# Substitutions in a nanobody against a DUF86 protein

The site on this DUF86 domain-containing protein from Euryarchaeota posed a mixed chemical problem. Its largely helical surface set nonpolar side chains among acidic and basic ones, so a binder had to cover greasy patches without stranding the charges beside them.

Target sequence: MVLADKEVMSTLISELNNAMDALNDIISEGETEFMANRHLRGSAKYHFLVAIESVLDLSNHLITQNKWRLPENYADIFLVISENGIIKKEEAEHLGEMARFRNRLVHQYWKVDDAIIWEILVNDRLDITNYADKILDFLKTPFY

Starting nanobody (VHH): EVQLVESGGGLVQAGGSLRLSCVASGITVSNRIMAWYRQPPGNERDWVATILRTRIIYADSVKGRFTVSRDNAKNTLYLQMNSLEPEDTATYYCWDHWYDIWGQGTLVTVSS

Structure prediction before any mutation:
Amino acid sequence: MVLADKEVMSTLISELNNAMDALNDIISEGETEFMANRHLRGSAKYHFLVAIESVLDLSNHLITQNKWRLPENYADIFLVISENGIIKKEEAEHLGEMARFRNRLVHQYWKVDDAIIWEILVNDRLDITNYADKILDFLKTPFY
Amino acid sequence: EVQLVESGGGLVQAGGSLRLSCVASGITVSNRIMAWYRQPPGNERDWVATILRTRIIYADSVKGRFTVSRDNAKNTLYLQMNSLEPEDTATYYCWDHWYDIWGQGTLVTVSS
Repeated sequence: MVLADKEVMSTLISELNNAMDALNDIISEGETEFMANRHLRGSAKYHFLVAIESVLDLSNHLITQNKWRLPENYADIFLVISENGIIKKEEAEHLGEMARFRNRLVHQYWKVDDAIIWEILVNDRLDITNYADKILDFLKTPFY
Repeated sequence: EVQLVESGGGLVQAGGSLRLSCVASGITVSNRIMAWYRQPPGNERDWVATILRTRIIYADSVKGRFTVSRDNAKNTLYLQMNSLEPEDTATYYCWDHWYDIWGQGTLVTVSS
């Protein structure tokens, strides 16, 4: 019933997993090392951007393949997914907040407090993988 | 439609106390990354404190004197300011991380 191209999904999930592996490695260094090492902070911002972009692309792929409502902006992408029963509205709103944050990381990353970046890495990155898992569970098809 | 409205500013003598409120609408303050900033007259906006999920981080200049808290039932973030000094004179702003929005600010004037 729900359409998804297996090769596209597999590629995007692989990109997401690679980004998440890099973030996990950075988190394993600990907060003290993260705060002391600007290269870790830069890598964390980059890989977090890649992770968010991967799930945005995943979501857009589903929306396009299934001819669902066209989203008005990046945050609306997750609302369209929620309207089609994959996630609850509250989850879609939080993912939309992360998409807005992604825009700030691209354009104004010098303004984001490093302690906030660390908080998001430790606590909010898992919302990205949980979302991807819900997409895959809904499709009931493994994509690699 | 997300709004932050600060209140509670005013004139207070050095050594005094004041509590600022930031009432949120369009978002729920619980577990959100939020902050207080201040802008002294004629100066740039300075960071005061950030409230994270499980901890609060304070600027060195306010540690031990200022306390951030939230009241989820009233959807409000608070800044309790004690032992106020004339250098604390500023317009105080509430900020939400995810939306990157500010309230209008509330003026605190600390007289010697």

Numbering ran sequentially along each chain, with no antibody scheme applied. Every structure and every change in binding came from prediction, not measurement. Each mutant was made from, and compared with, the best design so far, called the incumbent.

## p.Arg32Lys + p.Leu52Phe

This mutant was far inferior by the score and was dropped. Arg32 in CDR1 had formed a salt bridge with target Glu97, and Leu52 in CDR2 had rested against target Glu119. No reliable bound structure emerged, so contacts could not explain the loss.

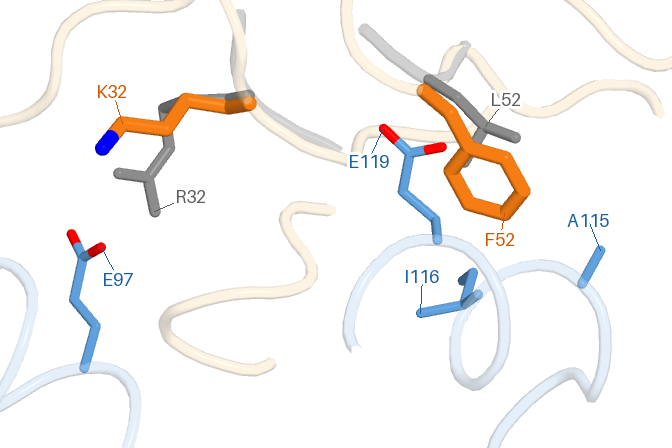
p.Arg32Lys + p.Leu52Phe laid onto the earlier design's pose near target Glu97 and Glu119, with old side chains gray, new ones orange and target residues blue. Dashes in these pictures mark polar contacts in a single prediction; the text goes by what most predictions agree on, which may be fewer bonds.

## p.His97Tyr + p.Trp98Phe

Predicted affinity was essentially unchanged, and the incumbent stayed. In CDR3, Tyr97 still met target Phe101 and Ile116 but lacked the histidine's hydrogen bonds to Arg104 and its contact with Ile120. The smaller Phe98 gave up target His94, Met98 and Asp124. These lost contacts did not account for the level outcome.

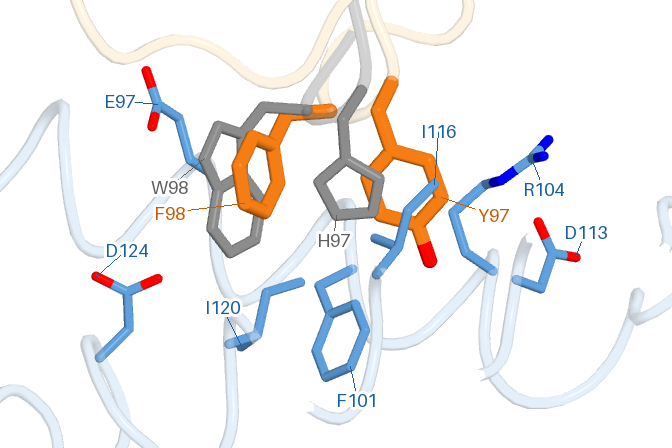
p.His97Tyr + p.Trp98Phe with target Glu97, Phe101, Arg104, Ile116 and Ile120.

## p.Ile33Val

The substitution brought a large predicted loss and was discarded. Ile33 in CDR1 had lain against target Ile116 and Glu119. Valine, one carbon smaller, may have left a gap, but the mutant's placement was too uncertain to tell.

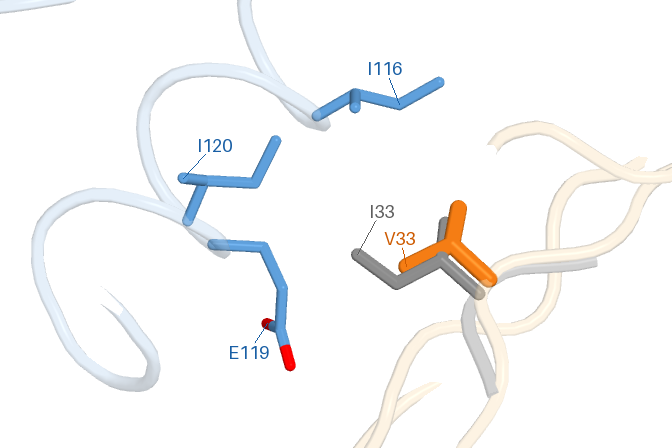
p.Ile33Val with target Ile116, Glu119 and Ile120.

## p.Arg55Leu + p.Trp95Tyr

This was a much poorer predicted binder, and the incumbent remained. Arg55 in CDR2 had paired with target Glu31, and Trp95 in CDR3 had touched target Ile116. The substitutions removed a charge and shrank a ring, but without a dependable model of the complex neither could be singled out.

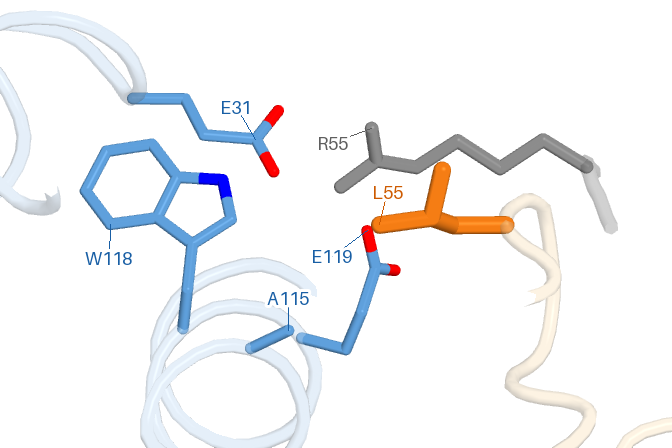
p.Arg55Leu with target Glu31, Trp118 and Glu119.

## p.His97Phe

Predicted affinity was higher, and this mutant became the incumbent. Phe97 kept the histidine's contacts with target Phe101, Ile116 and Ile120 and its backbone hydrogen bond to Arg104. It gave up the other hydrogen bond to Arg104, but leaned on that residue and reached Val112. A nonpolar ring evidently suited this mostly hydrophobic pocket.

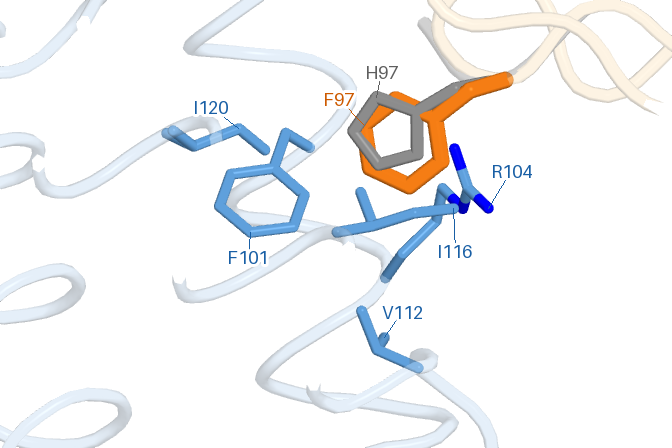
p.His97Phe with target Phe101, Arg104, Val112, Ile116 and Ile120.

## p.Val29Arg + p.Arg53Tyr

The pair gave a predicted gain and was carried forward. In CDR1, Arg29 reached target His94, where valine had made no lasting contact. In CDR2, Tyr53 gave up salt bridges to target Glu119 and Asp124 but lay against both and Asn123, hydrogen-bonding to Asp124 and retaining the backbone bond to Glu119. Binder Thr28 and Thr54 gained hydrogen bonds to target Glu93 and Glu119, respectively. The benefit could have come from either substitution or both.

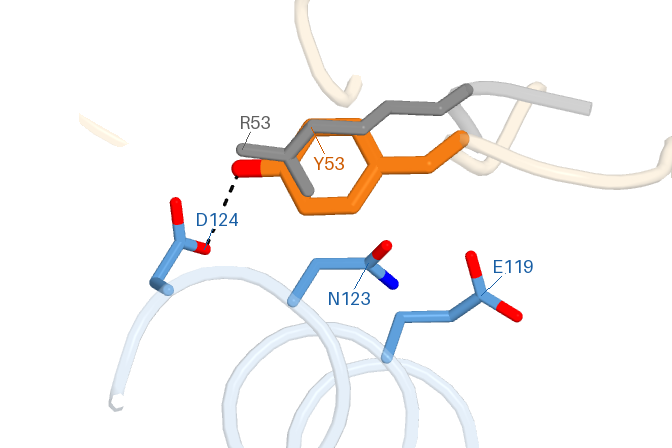
p.Arg53Tyr with target Glu119, Asn123 and Asp124.

## p.Ile57Leu + p.Tyr99Arg

This mutant was superior by the score and took over as incumbent. Position 57 in CDR2 only grazed target Ala115, before and after. In CDR3, Arg99 preserved the tyrosine's packing against target Glu97 and added a salt bridge to it, despite approaching the like charge of target Arg100. That bridge was a plausible cause, though neither substitution was tested alone.

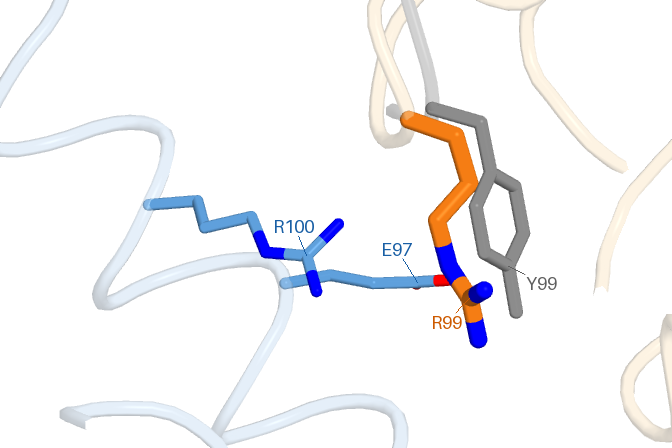
p.Tyr99Arg with target Glu97 and Arg100.

## p.Leu52Pro

This mutant was expected to be a much weaker binder and was rejected. Leu52 now lay against target Ile116 and Glu119, whereas proline kept only Glu119. Binder Tyr53 lost its backbone bond to target Glu119, binder Ile33 left target Ile116, and binder Arg32 swung from target Glu97 to His94 and Asp124. Proline's constrained backbone probably distorted CDR2 and shifted the fit.

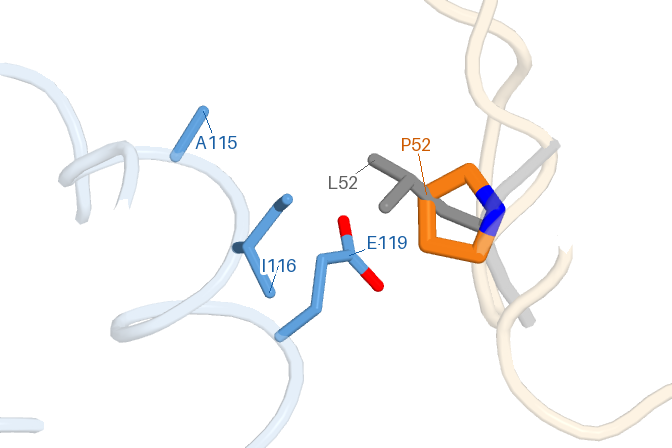
p.Leu52Pro with target Ala115, Ile116 and Glu119.

## p.Phe97Trp + p.Tyr99Arg replaced by serine (p.Arg99Ser)

Predicted affinity was far lower, so the incumbent held. Trp97 retained most of the phenylalanine's contacts but missed target Val112, and binder Trp95 lost target Ile116. Short, neutral Ser99 no longer formed a salt bridge with target Glu97. A poorer ring fit, the missing charge or both could have been responsible.

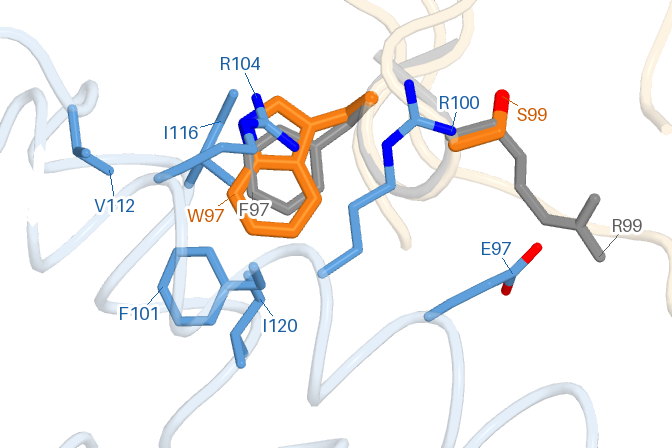
p.Phe97Trp + p.Arg99Ser with target Glu97, Arg100, Phe101, Val112 and Ile116.

## p.Trp98Asn + p.Asp100Trp

A large predicted loss ruled out this CDR3 pair. Trp98 had spanned target His94, Glu97, Met98, Phe101, Ile120 and Asp124, while the small, polar Asn98 scarcely reached the surface. Trp100 still lay against target Arg104 but could not replace the aspartate's salt bridge. Both changes plausibly contributed.

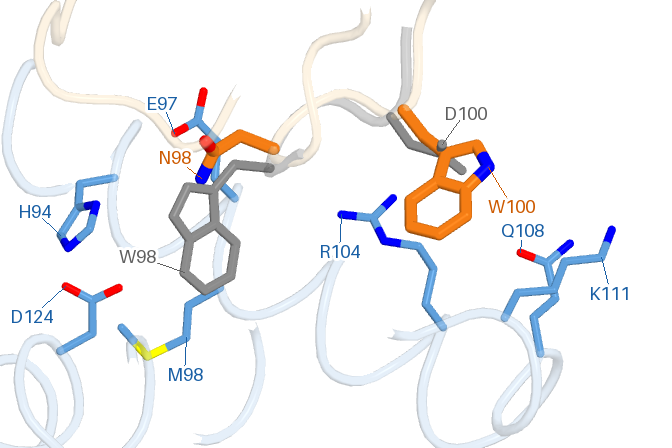
p.Trp98Asn + p.Asp100Trp with target His94, Glu97, Met98, Arg104 and Asp124.

## p.Tyr53Asn

This mutant was far inferior by the score and was set aside. Asn53 kept the backbone bond to target Glu119 but lost the tyrosine's packing and its hydrogen bond to Asp124. Binder Thr54 and Arg55 also lost their bonds to target Glu119. Since arginine and tyrosine had both covered this surface, asparagine was probably too short.

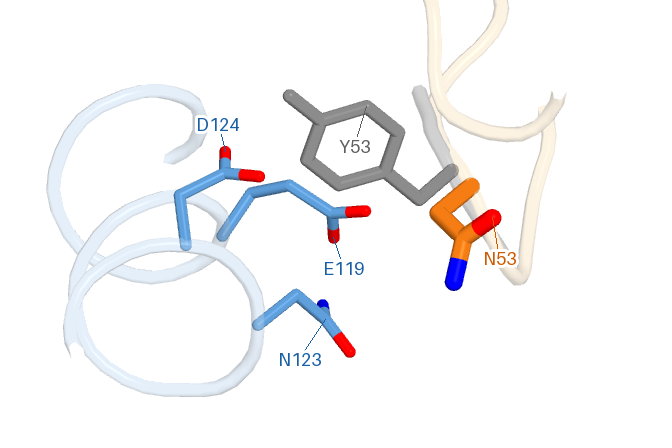
p.Tyr53Asn with target Glu119, Asn123 and Asp124.

## p.Arg29Glu + p.Arg55Thr

The result was a much poorer predicted binder, and both arginines were retained. Arg29 had touched and hydrogen-bonded to target His94, whereas Glu29 put a negative charge near target Glu97. Thr55 forfeited salt bridges to target Glu31 and Glu119. Making the binder more negative probably suited this acidic surface badly, though the two effects could not be separated.

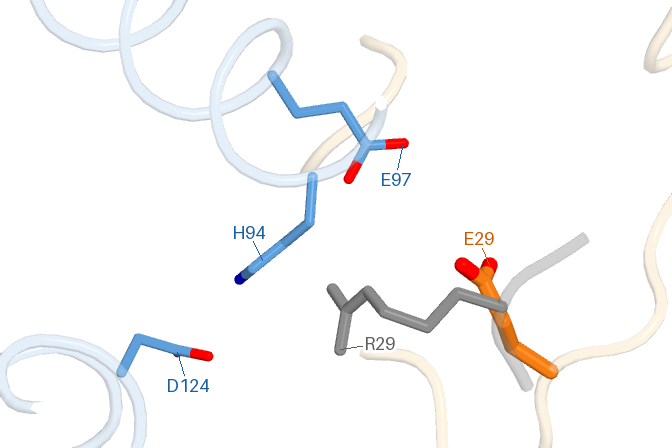
p.Arg29Glu with target His94, Glu97 and Asp124.

## p.Leu52Gly + p.Asp100Gly

This mutant was expected to bind far more weakly and was not kept. Gly52 only brushed target Ile116 and Glu119, where leucine had packed, and Gly100 lost the salt bridge to target Arg104. Binder Ile33 and Thr50 gained contacts with target Ile120 and Ile116, respectively, but these apparently did not offset the missing side chains or the added flexibility.

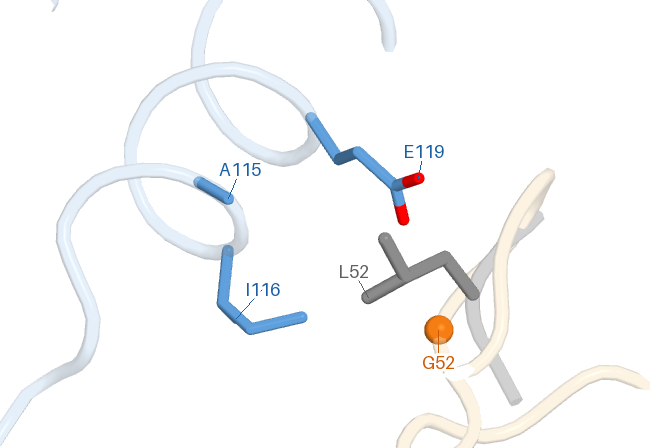
p.Leu52Gly with target Ala115, Ile116 and Glu119.

## p.Phe97Tyr

Predicted affinity was lower, and phenylalanine stayed. Tyr97 still met target Phe101, Ile116 and Ile120 and kept the backbone bond to Arg104, but no longer packed against Arg104 or Val112. The added hydroxyl probably displaced the ring. Of the residues tried here, only phenylalanine reached target Val112.

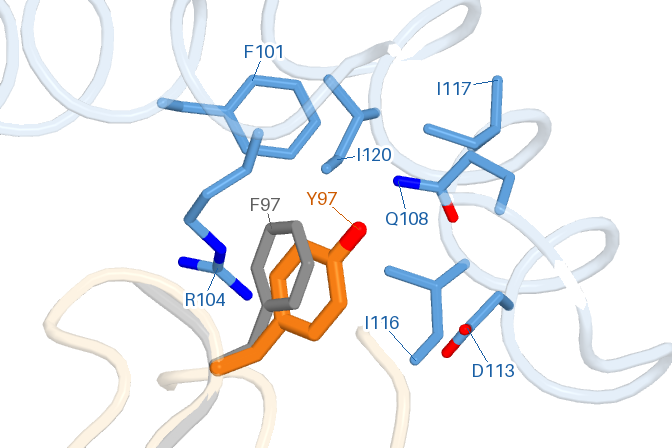
p.Phe97Tyr with target Phe101, Arg104, Ile116 and Ile120.

## p.Thr28Ile

The mutant was about level by the score, so the incumbent stood. In CDR1, Ile28 traded the threonine's hydrogen bond to target Glu93 for packing against Glu90, while binder Arg99 gained a salt bridge to target Glu93. These exchanges may have cancelled out.

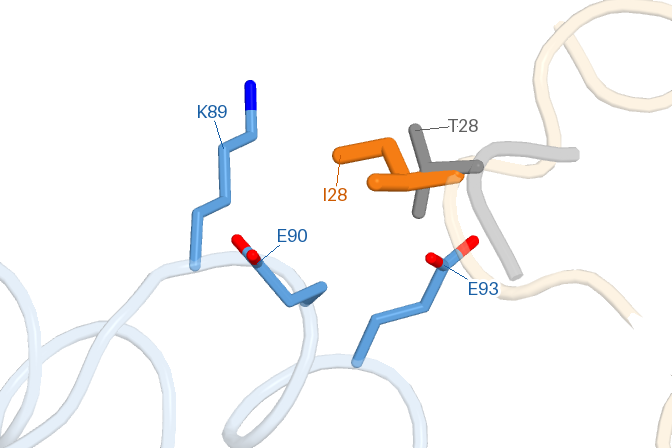
p.Thr28Ile with target Lys89, Glu90 and Glu93.

## What this target wanted from a binder

The best design carried p.Val29Arg + p.Arg53Tyr + p.Ile57Leu + p.His97Phe + p.Tyr99Arg and was a far better predicted binder than the start, with a confidently modelled interface.

Final sequence: EVQLVESGGGLVQAGGSLRLSCVASGITRSNRIMAWYRQPPGNERDWVATILYTRILYADSVKGRFTVSRDNAKNTLYLQMNSLEPEDTATYYCWDFWRDIWGQGTLVTVSS

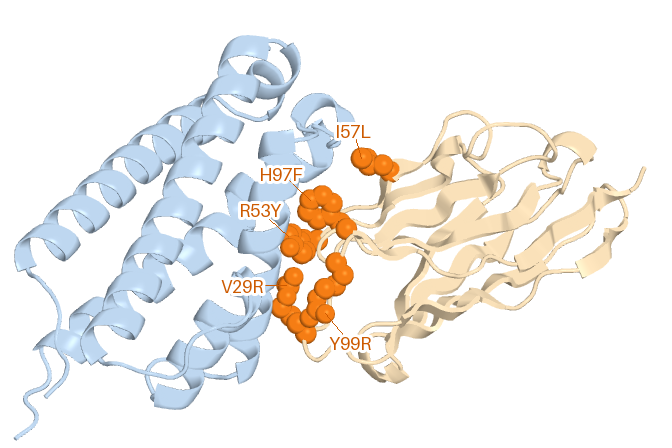
The whole final complex, with the target pale blue, the binder pale orange and side chains that differ from the start as orange spheres.

The predictions favored an aromatic core in CDR3: Phe97 in the pocket of target Phe101, Val112, Ile116 and Ile120, with a large ring at 98 beside it. Binder Ile33, Leu52 and Trp95 covered target Ile116, and position 53 needed a long side chain, such as tyrosine, across target Glu119, Asn123 and Asp124.

Around this core, the favored designs matched charges. Binder Arg32 and Arg99 faced target Glu97, Arg55 faced target Glu31 and Glu119, and Asp100 faced target Arg104, while binder Arg29 met target His94. Support for these residues came only from paired substitutions.

The predictions argued most directly against valine at binder position 33, proline at 52, asparagine at 53 and tyrosine in place of Phe97. Less directly, they disfavored removing the charge pairs or adding negative charge near the target's acidic residues.